# Antibody replacements against a clostridial flagellar protein

The target, a flagellar protein from an unclassified Clostridium, possibly just one domain of it: MNFKKCLRCGCFFSSIDDICPNCAPKDNFEMSKLKNFLTNQVEDASVADISKGTGIDESNINRFMNNKDFIKAVKKEKNNIDINL

The starting antibody Fv: VH: EVQLQESGPSLVKPSQTLSLTCSVTGDSVTSGWWSWIRKFPGNKLEYMGYIDRDGDTYYHPSLKSRISITRDTSKNQYYLQLNSVTTEDTATYYCARSSRGYWGQGTSVTVSS VL: DIVLTQSPATLSVTPGDSVSLSCRASQSIGQFLHWYQQKSHESPRLLIKYASILESGIPSRFSGSGSGTDFTLSINSVETEDFGMYFCQQSYNRPATFGGGTKLEIK

Computed backbone of the complex, before any changes:
């Protein structure tokens, strides 16, 4: 049995996930918001700039940007947009 | 201090190709996203497109069929090519790194027979 | 495309007046809204980035506010050097777009 500390709130829980059920809705919303920004990005923006523009904490932006599944999804969506544009 | 300077013809005939150069000093053309923006008579601004750090480009959909943005890293320059111009392409053209507030002085281009 | 609607089109004031310029976006853009000043025969000058952050070297009489769809540029005690065109620009979504501008002119 593998217990994990939630990366948003620090609570311990049992799962293969890094985010507890209480934090998951906000985390999913913020990931979706960041994905949409990155796939449609029109400026060279730092993590700090993205945080200011989106309202997402820099720590969560950095965590999302280091997630291989998230980056793969962003790249896939950018390819779909570029083809259809 | 980063500086951008546009150069190219001030008069182009309809159906010809407009070619402009942006010379960049104080930073590398590979260090960020570099854009072309134009201002029409009547003070309307249009973001035409950019070239990113990797040399990938984005173009405004209305221009996609006839615009090309390229760069030469050895000269630290980037370029606008706009094919098949009409009088509606008459504008002041700016090169910019707009997220950092850096703009060239602008170059006025008239398309007229 | 995200349409930015600036109002008023022209604002006539006396130096010393305080004014507010409006920029309204056709959809939510968070705080990805920037304000530029452009005087005759000059390049655009960045004043405010990300709705409310004053660019280095810009006088503190300029301020920005807003989020989502409604944004305001405020000038406290307009000076003669402030007359000219003001544009908002969104950087949230492709293509980047500008507002139609507000002309600030002397009464």
């Amino acid at each position: 049995m593998n217990f994990k500390k939630c990366l948003r709130c620090g609570c311990f829980f049992s799962s293969i996930d890094d985010i507890c059920p209480n934090c998951a809705p906000k985390d999913n919303f913020e990931m979706s918001k960041l994905k949409n920004f990155l796939t449609n990005q029109v400026e060279d923006a730092s993590v700090a700039d993205i945080s200011k523009g989106t309202g997402i904490d820099e720590s969560n932006i950095n965590r999302f940007m280091n997630n291989k599944d998230f980056i793969k999804a962003v790249k896939k969506e950018k390819n779909n947009i570029d083809i259809n544009l | 201090e980063v500086q951008l300077q546009e150069s190219g013809p001030s008069l182009v005939k309809p159906s010809q190709t407009l070619s402009l150069t942006c010379s960049v000093t104080g930073d590398s053309v590979t260090s960020g996203w570099w854009s072309w923006i134009r201002k029409f008579p009547g003070n309307k601004l249009e973001y035409m497109g950019y070239i990113d750090r990797d040399g990938d480009t984005y173009y405004h959909p209305s221009l996609k069929s006839r615009i090309s943005i390229t760069r030469d890293t050895s000269k630290n320059q980037y370029y606008l090519q706009l094919n098949s111009v009409t009088t509606e392409d008459t504008a002041t053209y700016y090169c910019a790194r707009s997220s950092r507030g850096y703009w060239g002085q602008g170059t006025s281009v008239t398309v007229s027979s | 495309d995200i349409v930015l609607t600036q109002s008023p089109a022209t604002l006539s004031v006396t130096p010393g007046d305080s004014v507010s310029l409006s920029c309204r976006a056709s959809q939510s853009i968070g705080q990805f809204l920037h304000w530029y000043q452009q005087k005759s025969h000059e390049s655009p000058r960045l004043l405010i980035k990300y709705a409310s952050i004053l660019e280095s070297g810009i006088p503190s009489r300029f301020s920005g506010s807003g989020s989502g769809t409604d944004f305001t540029l405020s000038i406290n005690s307009v000076e003669t050097e402030d007359f000219g065109m003001y544009f908002c620009q969104q950087s949230y979504n492709r293509p980047a777009t500008f507002g139609g501008g507000t002309k600030l002119e002397i009464k």

The starting antibody straddled a loop running from Gln41 to Asp44 of the target. The heavy chain met the acidic end of that loop, and light CDR3 lay against Asn40 and Val42. Light CDR1 and CDR2 covered the neighbouring helical surface, around Phe37 and from Asp49 to Thr54.

Numbering is sequential along each chain. Antibody residues are marked heavy or light, and unmarked residues belong to the target. Each step was compared with the parent, the best design up to that point. All structures and changes in binding here were predicted, not measured.

## Step 1: light Y50F

Light Tyr50, in CDR2, rested against the target's Asp49 and Lys52. With Y50F, the antibody was predicted to bind about as tightly. The phenylalanine kept both contacts and added Gly53, suggesting that the ring did the work and the hydroxyl was dispensable. The starting design remained the parent.

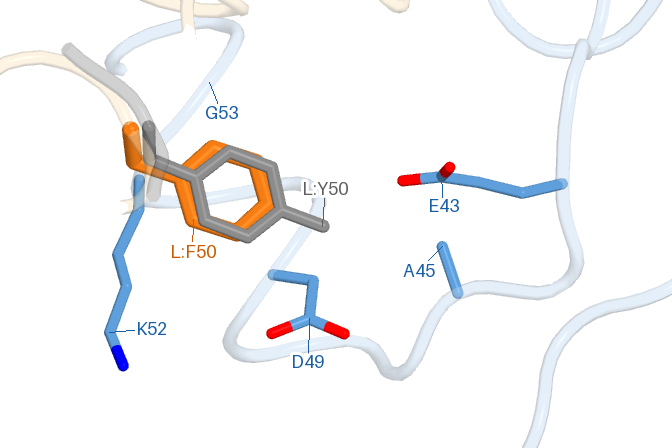
Light Y50F near Asp49, Lys52 and Gly53, with the old side chain gray, the new one orange and the target blue. Dashes in these pictures mark polar contacts in a single prediction; a bond that most other predictions lack is treated as absent in the text.

## Step 2: light Q31S and N93K

Light Gln31 lay against Gly53 and shared a main-chain hydrogen bond with it, while light Asn93 touched Asn40. Predicted binding after the two replacements was better than the parent's. The serine kept the hydrogen bond with less packing, and the lysine still met Asn40. These contacts did not explain the gain, and neither replacement could be credited alone. Both were carried forward.

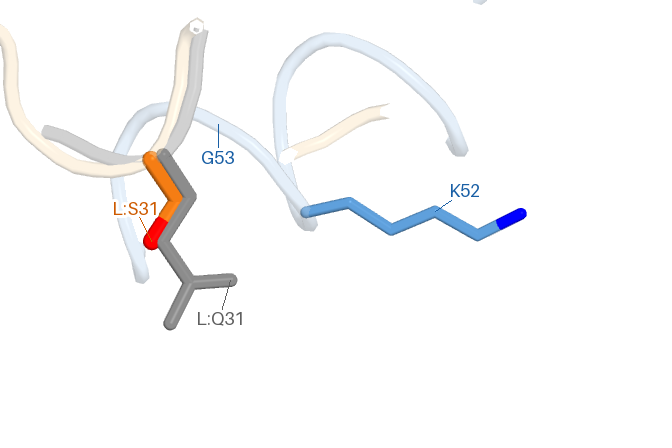
Light Q31S beside the target's Lys52 and Gly53.

## Step 3: light F32Y

Light Phe32, in CDR1, sat against Phe37, Gly53 and Thr54. F32Y made predicted binding much weaker. The tyrosine lost Thr54, and hydrogen bonds disappeared between light Ser31 and Gly53, heavy Tyr50 and Gln41, and heavy Ser99 and Asp44. This snug, largely nonpolar patch probably could not accommodate a hydroxyl without disturbing the wider interface. The parent was kept.

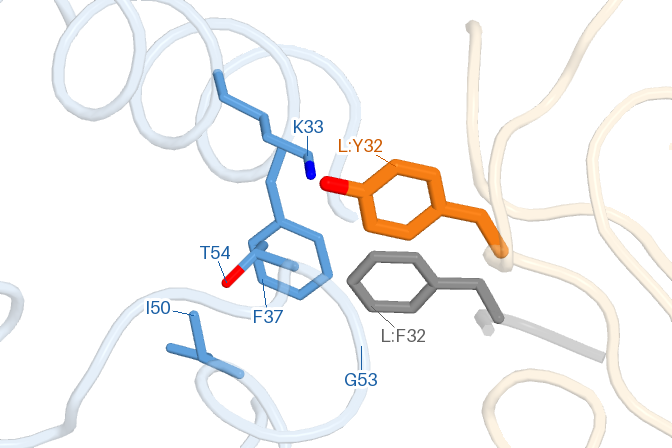
Light F32Y with the target's Phe37, Ile50, Gly53 and Thr54.

## Step 4: heavy G32R and Y50D, light I53T

Heavy Gly32 grazed Asp44, heavy Tyr50 covered Val42 and hydrogen-bonded to the Gln41 backbone, and light Ile53 leaned on Lys52. With these replacements, the antibody appeared in the model to bind less tightly.

The threonine hydrogen-bonded to Lys52, but the arginine gained nothing and the short aspartate hardly reached Val42. Heavy Arg97 also lost its salt bridge to Asp44. Trading an aromatic ring for a charge beside a valine was a plausible cause, though not an isolated one. None was retained.

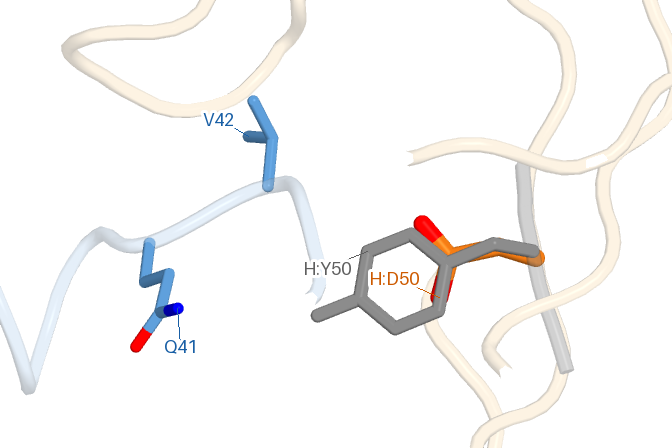
Heavy Y50D near the target's Gln41 and Val42.

## Step 5: light S31V

Light Ser31 held Gly53 through its main-chain hydrogen bond. Computed binding after S31V was worse than the parent's. The valine touched Gly53 without that bond, and light Phe32 and light Tyr50 lost Thr54 and Lys52, respectively. Both glutamine and serine had supported the bond, so a branched, nonpolar side chain may have shifted the backbone away. Serine stayed.

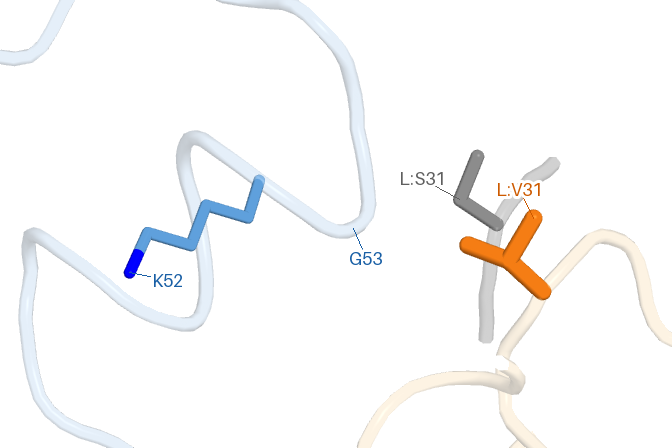
Light S31V beside the target's Lys52 and Gly53.

## Step 6: light S91N, K93N and R94N

In light CDR3, Ser91 touched the target's Val42 and Glu43, and light Lys93 touched Asn40. Light Arg94 lay along Asn40 and Gln41, hydrogen-bonded to the backbones of Thr39 and Asn40, and formed a salt bridge with Asp82. The three replacements made predicted binding weaker.

The antibody shifted. Light Asn91 bonded to the Val42 backbone and light Asn94 to Asp82, but the hold on Asn40 nearly vanished, which probably outweighed those new bonds. The parent stood.

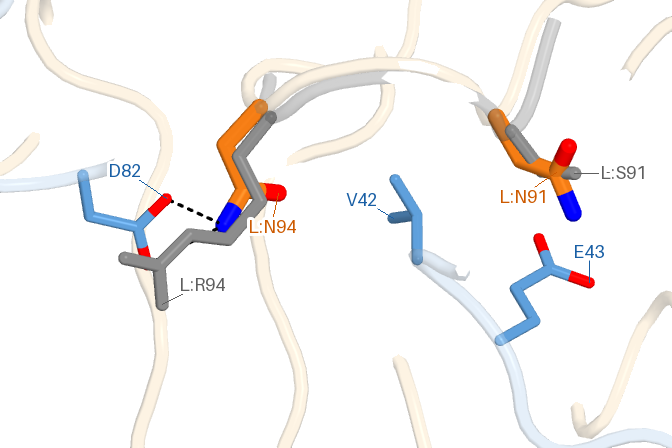
Light R94N and S91N near Val42, Glu43 and Asp82, with the parent laid onto the new pose.

## Step 7: heavy S99H, light K93N and R94Q

Heavy Ser99 touched Glu43 and hydrogen-bonded to Asp44, while light Lys93 and light Arg94 held Asn40. With these replacements, the antibody was predicted to bind far less tightly.

The histidine kept Glu43 but gave up Asp44, and both light residues left Asn40. In the shifted pose, heavy Asp52 and heavy Asp54 paired with Lys75, apparently poor compensation for loosening both ends of the central loop. The set was dropped.

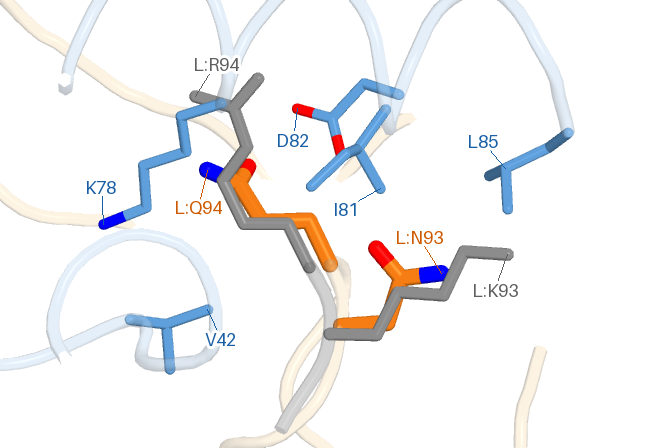
Light R94Q and K93N near Val42, Ile81 and Asp82, with the parent laid onto the new pose.

## Step 8: heavy Y50K and Y58H, light F32Y

Heavy Tyr50 engaged Gln41 and Val42, heavy Tyr58 just brushed Leu85, and light Phe32 occupied the Phe37 patch. Predicted binding after the replacements was far worse than the parent's. The complex could not be modelled reliably, so there were no new contacts to read. F32Y had been costly alone and may have accounted for much of this. The parent was unchanged.

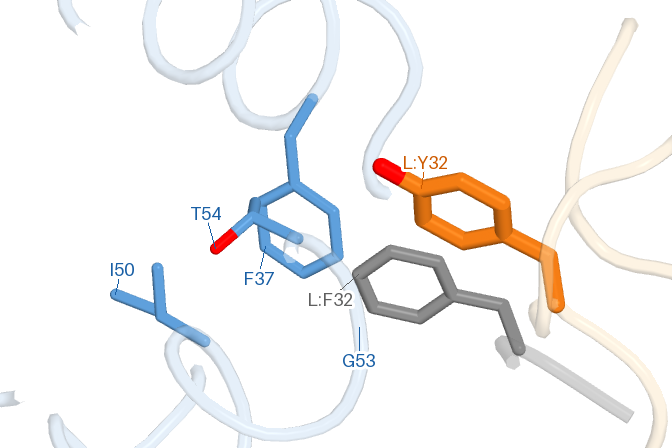
Light F32Y with the target's Phe37, Ile50, Gly53 and Thr54.

## Step 9: light S91V

Light Ser91 lay against Val42 and Glu43. S91V made no real difference to predicted binding. The valine kept both contacts, and hydrogen bonds appeared from light His34 to Glu43 and from light Ser52 to Lys52, without net benefit. The position seemed to accept a small side chain of either polarity. Serine was kept.

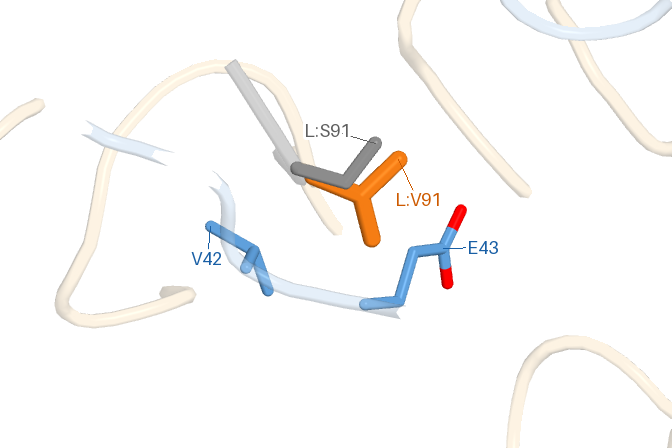
Light S91V against the target's Val42 and Glu43.

## Step 10: heavy G32R and R53G, light A96R

Heavy Gly32 skimmed Asp44, heavy Arg53 formed a salt bridge with it, and light Ala96 touched Val42. With these replacements, the antibody was computed to bind far less tightly. No dependable pose emerged. Removing the salt bridge or crowding Val42 with an arginine could each have been responsible. All three were discarded.

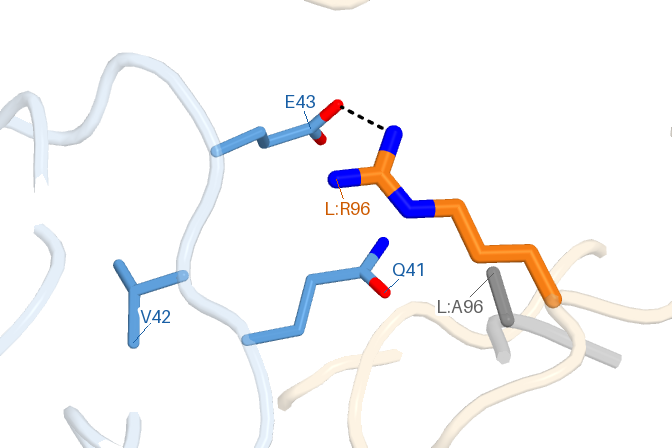
Light A96R near the target's Gln41, Val42 and Glu43.

## Step 11: light G30D, Y50F and R94Y

Light Gly30 was at the edge of contact with Gly53, light Tyr50 covered Asp49, Lys52 and Gly53, and light Arg94 linked the Thr39–Gln41 stretch to Asp82. Modelled binding after the replacements was worse than the parent's.

The pose moved, the aspartate found no lasting partner, and the phenylalanine exchanged Lys52 for Phe37. The tyrosine touched Ile81 and kept a backbone hydrogen bond to Asn40, but lost the arginine's other contacts. Since Y50F alone had been neutral, the other two were likelier causes. The parent stood.

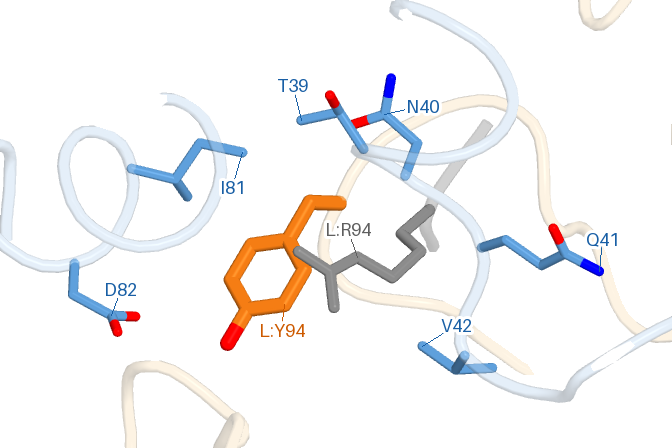
Light R94Y among the target's Asn40, Gln41, Ile81 and Asp82.

## Step 12: light R94N

Here light Arg94, with its contacts to Thr39, Asn40, Gln41 and Asp82, was replaced alone. R94N made predicted binding weaker. The asparagine retained only Asp82, through a hydrogen bond. The antibody shifted and lost its hydrogen bonds to the Gln41 and Gly53 backbones as well. The long arginine therefore seemed to set the register of the whole interface, and its loss could have explained step 6. It was retained.

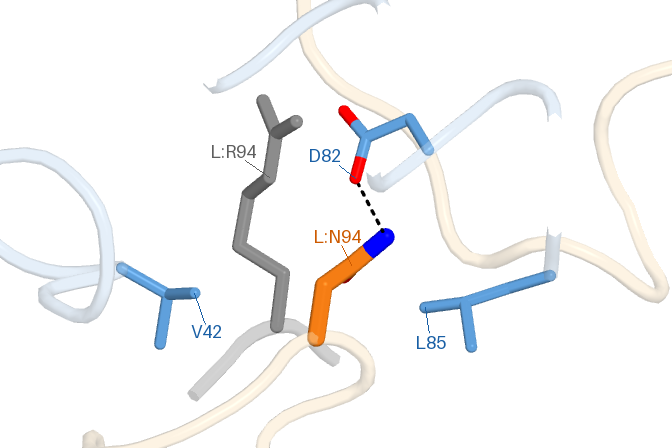
Light R94N near Val42, Asp82 and Leu85, with the parent laid onto the new pose.

## Step 13: light G30H, Y50F and I53W

Light Gly30 scarcely met Gly53, light Tyr50 lay over Asp49, Lys52 and Gly53, and light Ile53 touched only Lys52. With these replacements, the antibody was predicted to bind more tightly.

The histidine reached Lys33, the phenylalanine kept the tyrosine's contacts, and the tryptophan spread across Ala48, Asp49 and Lys52. Meanwhile, heavy Arg53 switched its salt bridge from Asp44 to Asp82, taking over from light Arg94, and heavy Trp33 also bonded to Asp82. Broader coverage of the helices probably helped, although the contributions could not be separated. This became the parent.

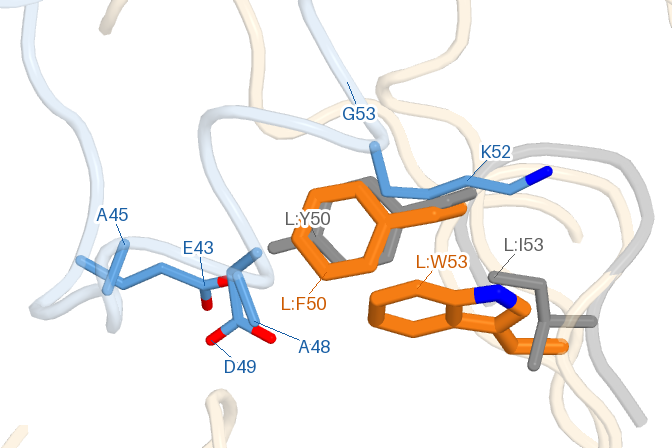
Light Y50F and I53W over the target's Ala48, Asp49, Lys52 and Gly53.

## Step 14: heavy D56E, light F32L and R94T

Heavy Asp56 brushed Asn79 and Asn80, light Phe32 sat on Phe37, Gly53 and Thr54, and light Arg94 held Asn40 by packing and a main-chain bond. Predicted binding after the replacements was far worse than the parent's. The pose was too uncertain to interpret, but two positions already known to be sensitive had changed together, which seemed the likeliest explanation. None was kept.

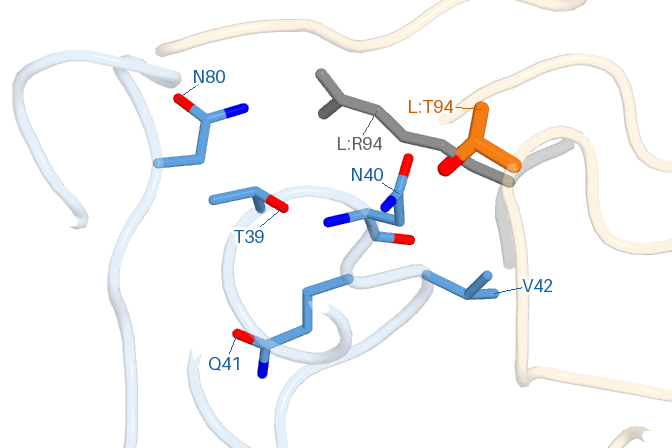
Light R94T near Thr39, Asn40, Gln41 and Val42, with the variant laid onto the parent's pose.

## Step 15: heavy Y50L and S98R, light F32L

Heavy Tyr50 held Gln41 and Val42, heavy Ser98 hydrogen-bonded to Glu43, and light Phe32 covered the Phe37 patch. The replacements made computed binding much weaker. Again the antibody had no reliable placement. Leucine may have been unable to stand in for either ring, though the bulky arginine could also have interfered. The parent remained.

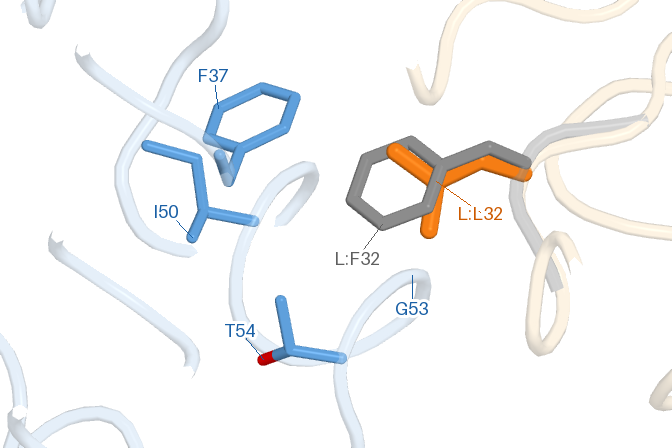
Light F32L near Phe37, Ile50, Gly53 and Thr54, with the variant laid onto the parent's pose.

## Step 16: light H30R and R94G

Light His30 rested on Lys33, and light Arg94 on Asn40. With these replacements, the antibody appeared in the model to bind far less tightly.

The new arginine left Lys33 and only grazed Asn36 and Asn40, while the glycine lost Asn40. As the pose shifted, heavy Trp33 let go of Gln41 and Asp82. Losing the anchor at light 94 probably mattered, and repulsion from Lys33 may have added to it. Both were rejected.

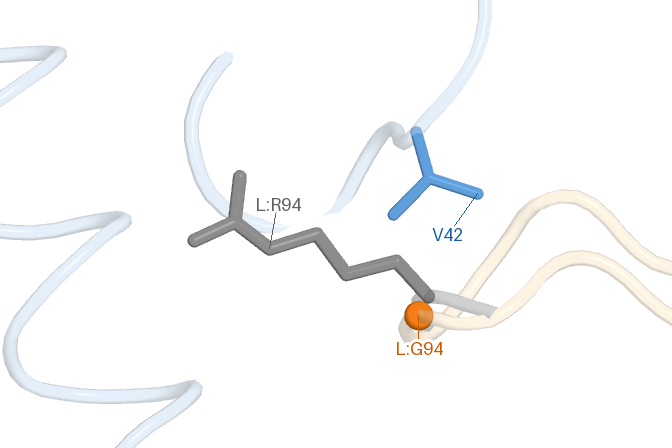
Light R94G near the target's Val42, with the parent laid onto the new pose.

## Step 17: heavy R53K and S98F, light S31L

Heavy Arg53 paired with Asp82, heavy Ser98 hydrogen-bonded to Glu43, and light Ser31 bonded to the Gly53 backbone. Predicted binding after the replacements was worse than the parent's.

The lysine made no consistent contact, the phenylalanine merely leaned on Glu43, and the leucine lost the Gly53 bond, as valine had. Heavy Trp33 also left Asp82. Each replacement gave up a polar interaction, so the cost may have been shared. The parent was kept.

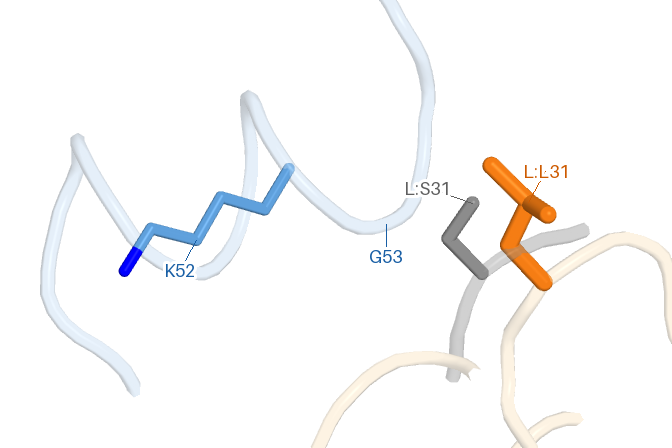
Light S31L beside the target's Lys52 and Gly53.

## Step 18: light H30L

Light His30 touched only Lys33. H30L made predicted binding stronger. The leucine kept Lys33 and also reached Thr54, plausibly fitting between the lysine's aliphatic stem and the threonine's methyl group. Glycine and the charged residues tried here had not packed against either. The replacement was carried forward.

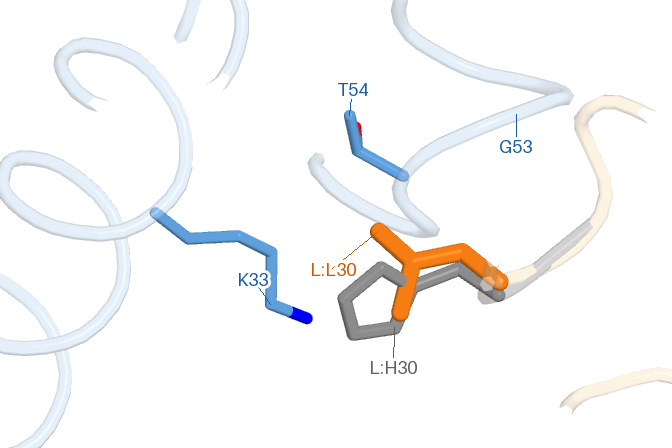
Light H30L with the target's Lys33, Gly53 and Thr54.

## The resulting design

The best design overall came from step 18: VH: EVQLQESGPSLVKPSQTLSLTCSVTGDSVTSGWWSWIRKFPGNKLEYMGYIDRDGDTYYHPSLKSRISITRDTSKNQYYLQLNSVTTEDTATYYCARSSRGYWGQGTSVTVSS VL: DIVLTQSPATLSVTPGDSVSLSCRASQSILSFLHWYQQKSHESPRLLIKFASWLESGIPSRFSGSGSGTDFTLSINSVETEDFGMYFCQQSYKRPATFGGGTKLEIK

It differed from the start by light G30L, Q31S, Y50F, I53W and N93K, with the heavy chain untouched. It was predicted to bind far better than the starting antibody, although confidence in the modelled interface was only moderate.

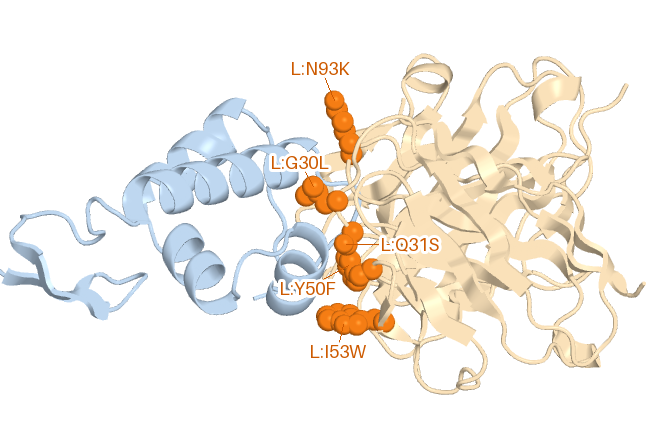
The final complex, with the target pale blue, the antibody pale orange and side chains that differ from the start as orange spheres.

## What this target wants from a binder

The predictions favored keeping a firm hold on the target's Asn40–Asp44 stretch. Light Arg94 anchored Asn40, heavy Trp33 lay along the loop, and heavy Tyr50 covered Val42 while bonding to Gln41. Small residues at light 91 and 96 sat against Val42. The acidic groups were met by polar partners: heavy Ser98 for Glu43, heavy Ser99 and heavy Arg97 for Asp44, and heavy Arg53 for Asp82. Much of the heavy-chain evidence came from combined replacements and was correspondingly less certain.

On the helices, the predictions favored nonpolar coverage, with phenylalanine at light 32 against Phe37, leucine at light 30 between Lys33 and Thr54, and either tyrosine or phenylalanine at light 50. Tryptophan at light 53 belonged to an improved combination. Light 31 was best served by a polar residue such as serine that preserved the main-chain bond to Gly53.

The clearest things to avoid, each predicted to weaken binding by itself, were a hydroxyl on the light 32 ring, valine at light 31 and asparagine at light 94. Every other variant that removed light Arg94, light Phe32 or heavy Tyr50 also fared worse in the models, and new salt bridges to the target's Lys75 never made up for a loosened grip on the main site.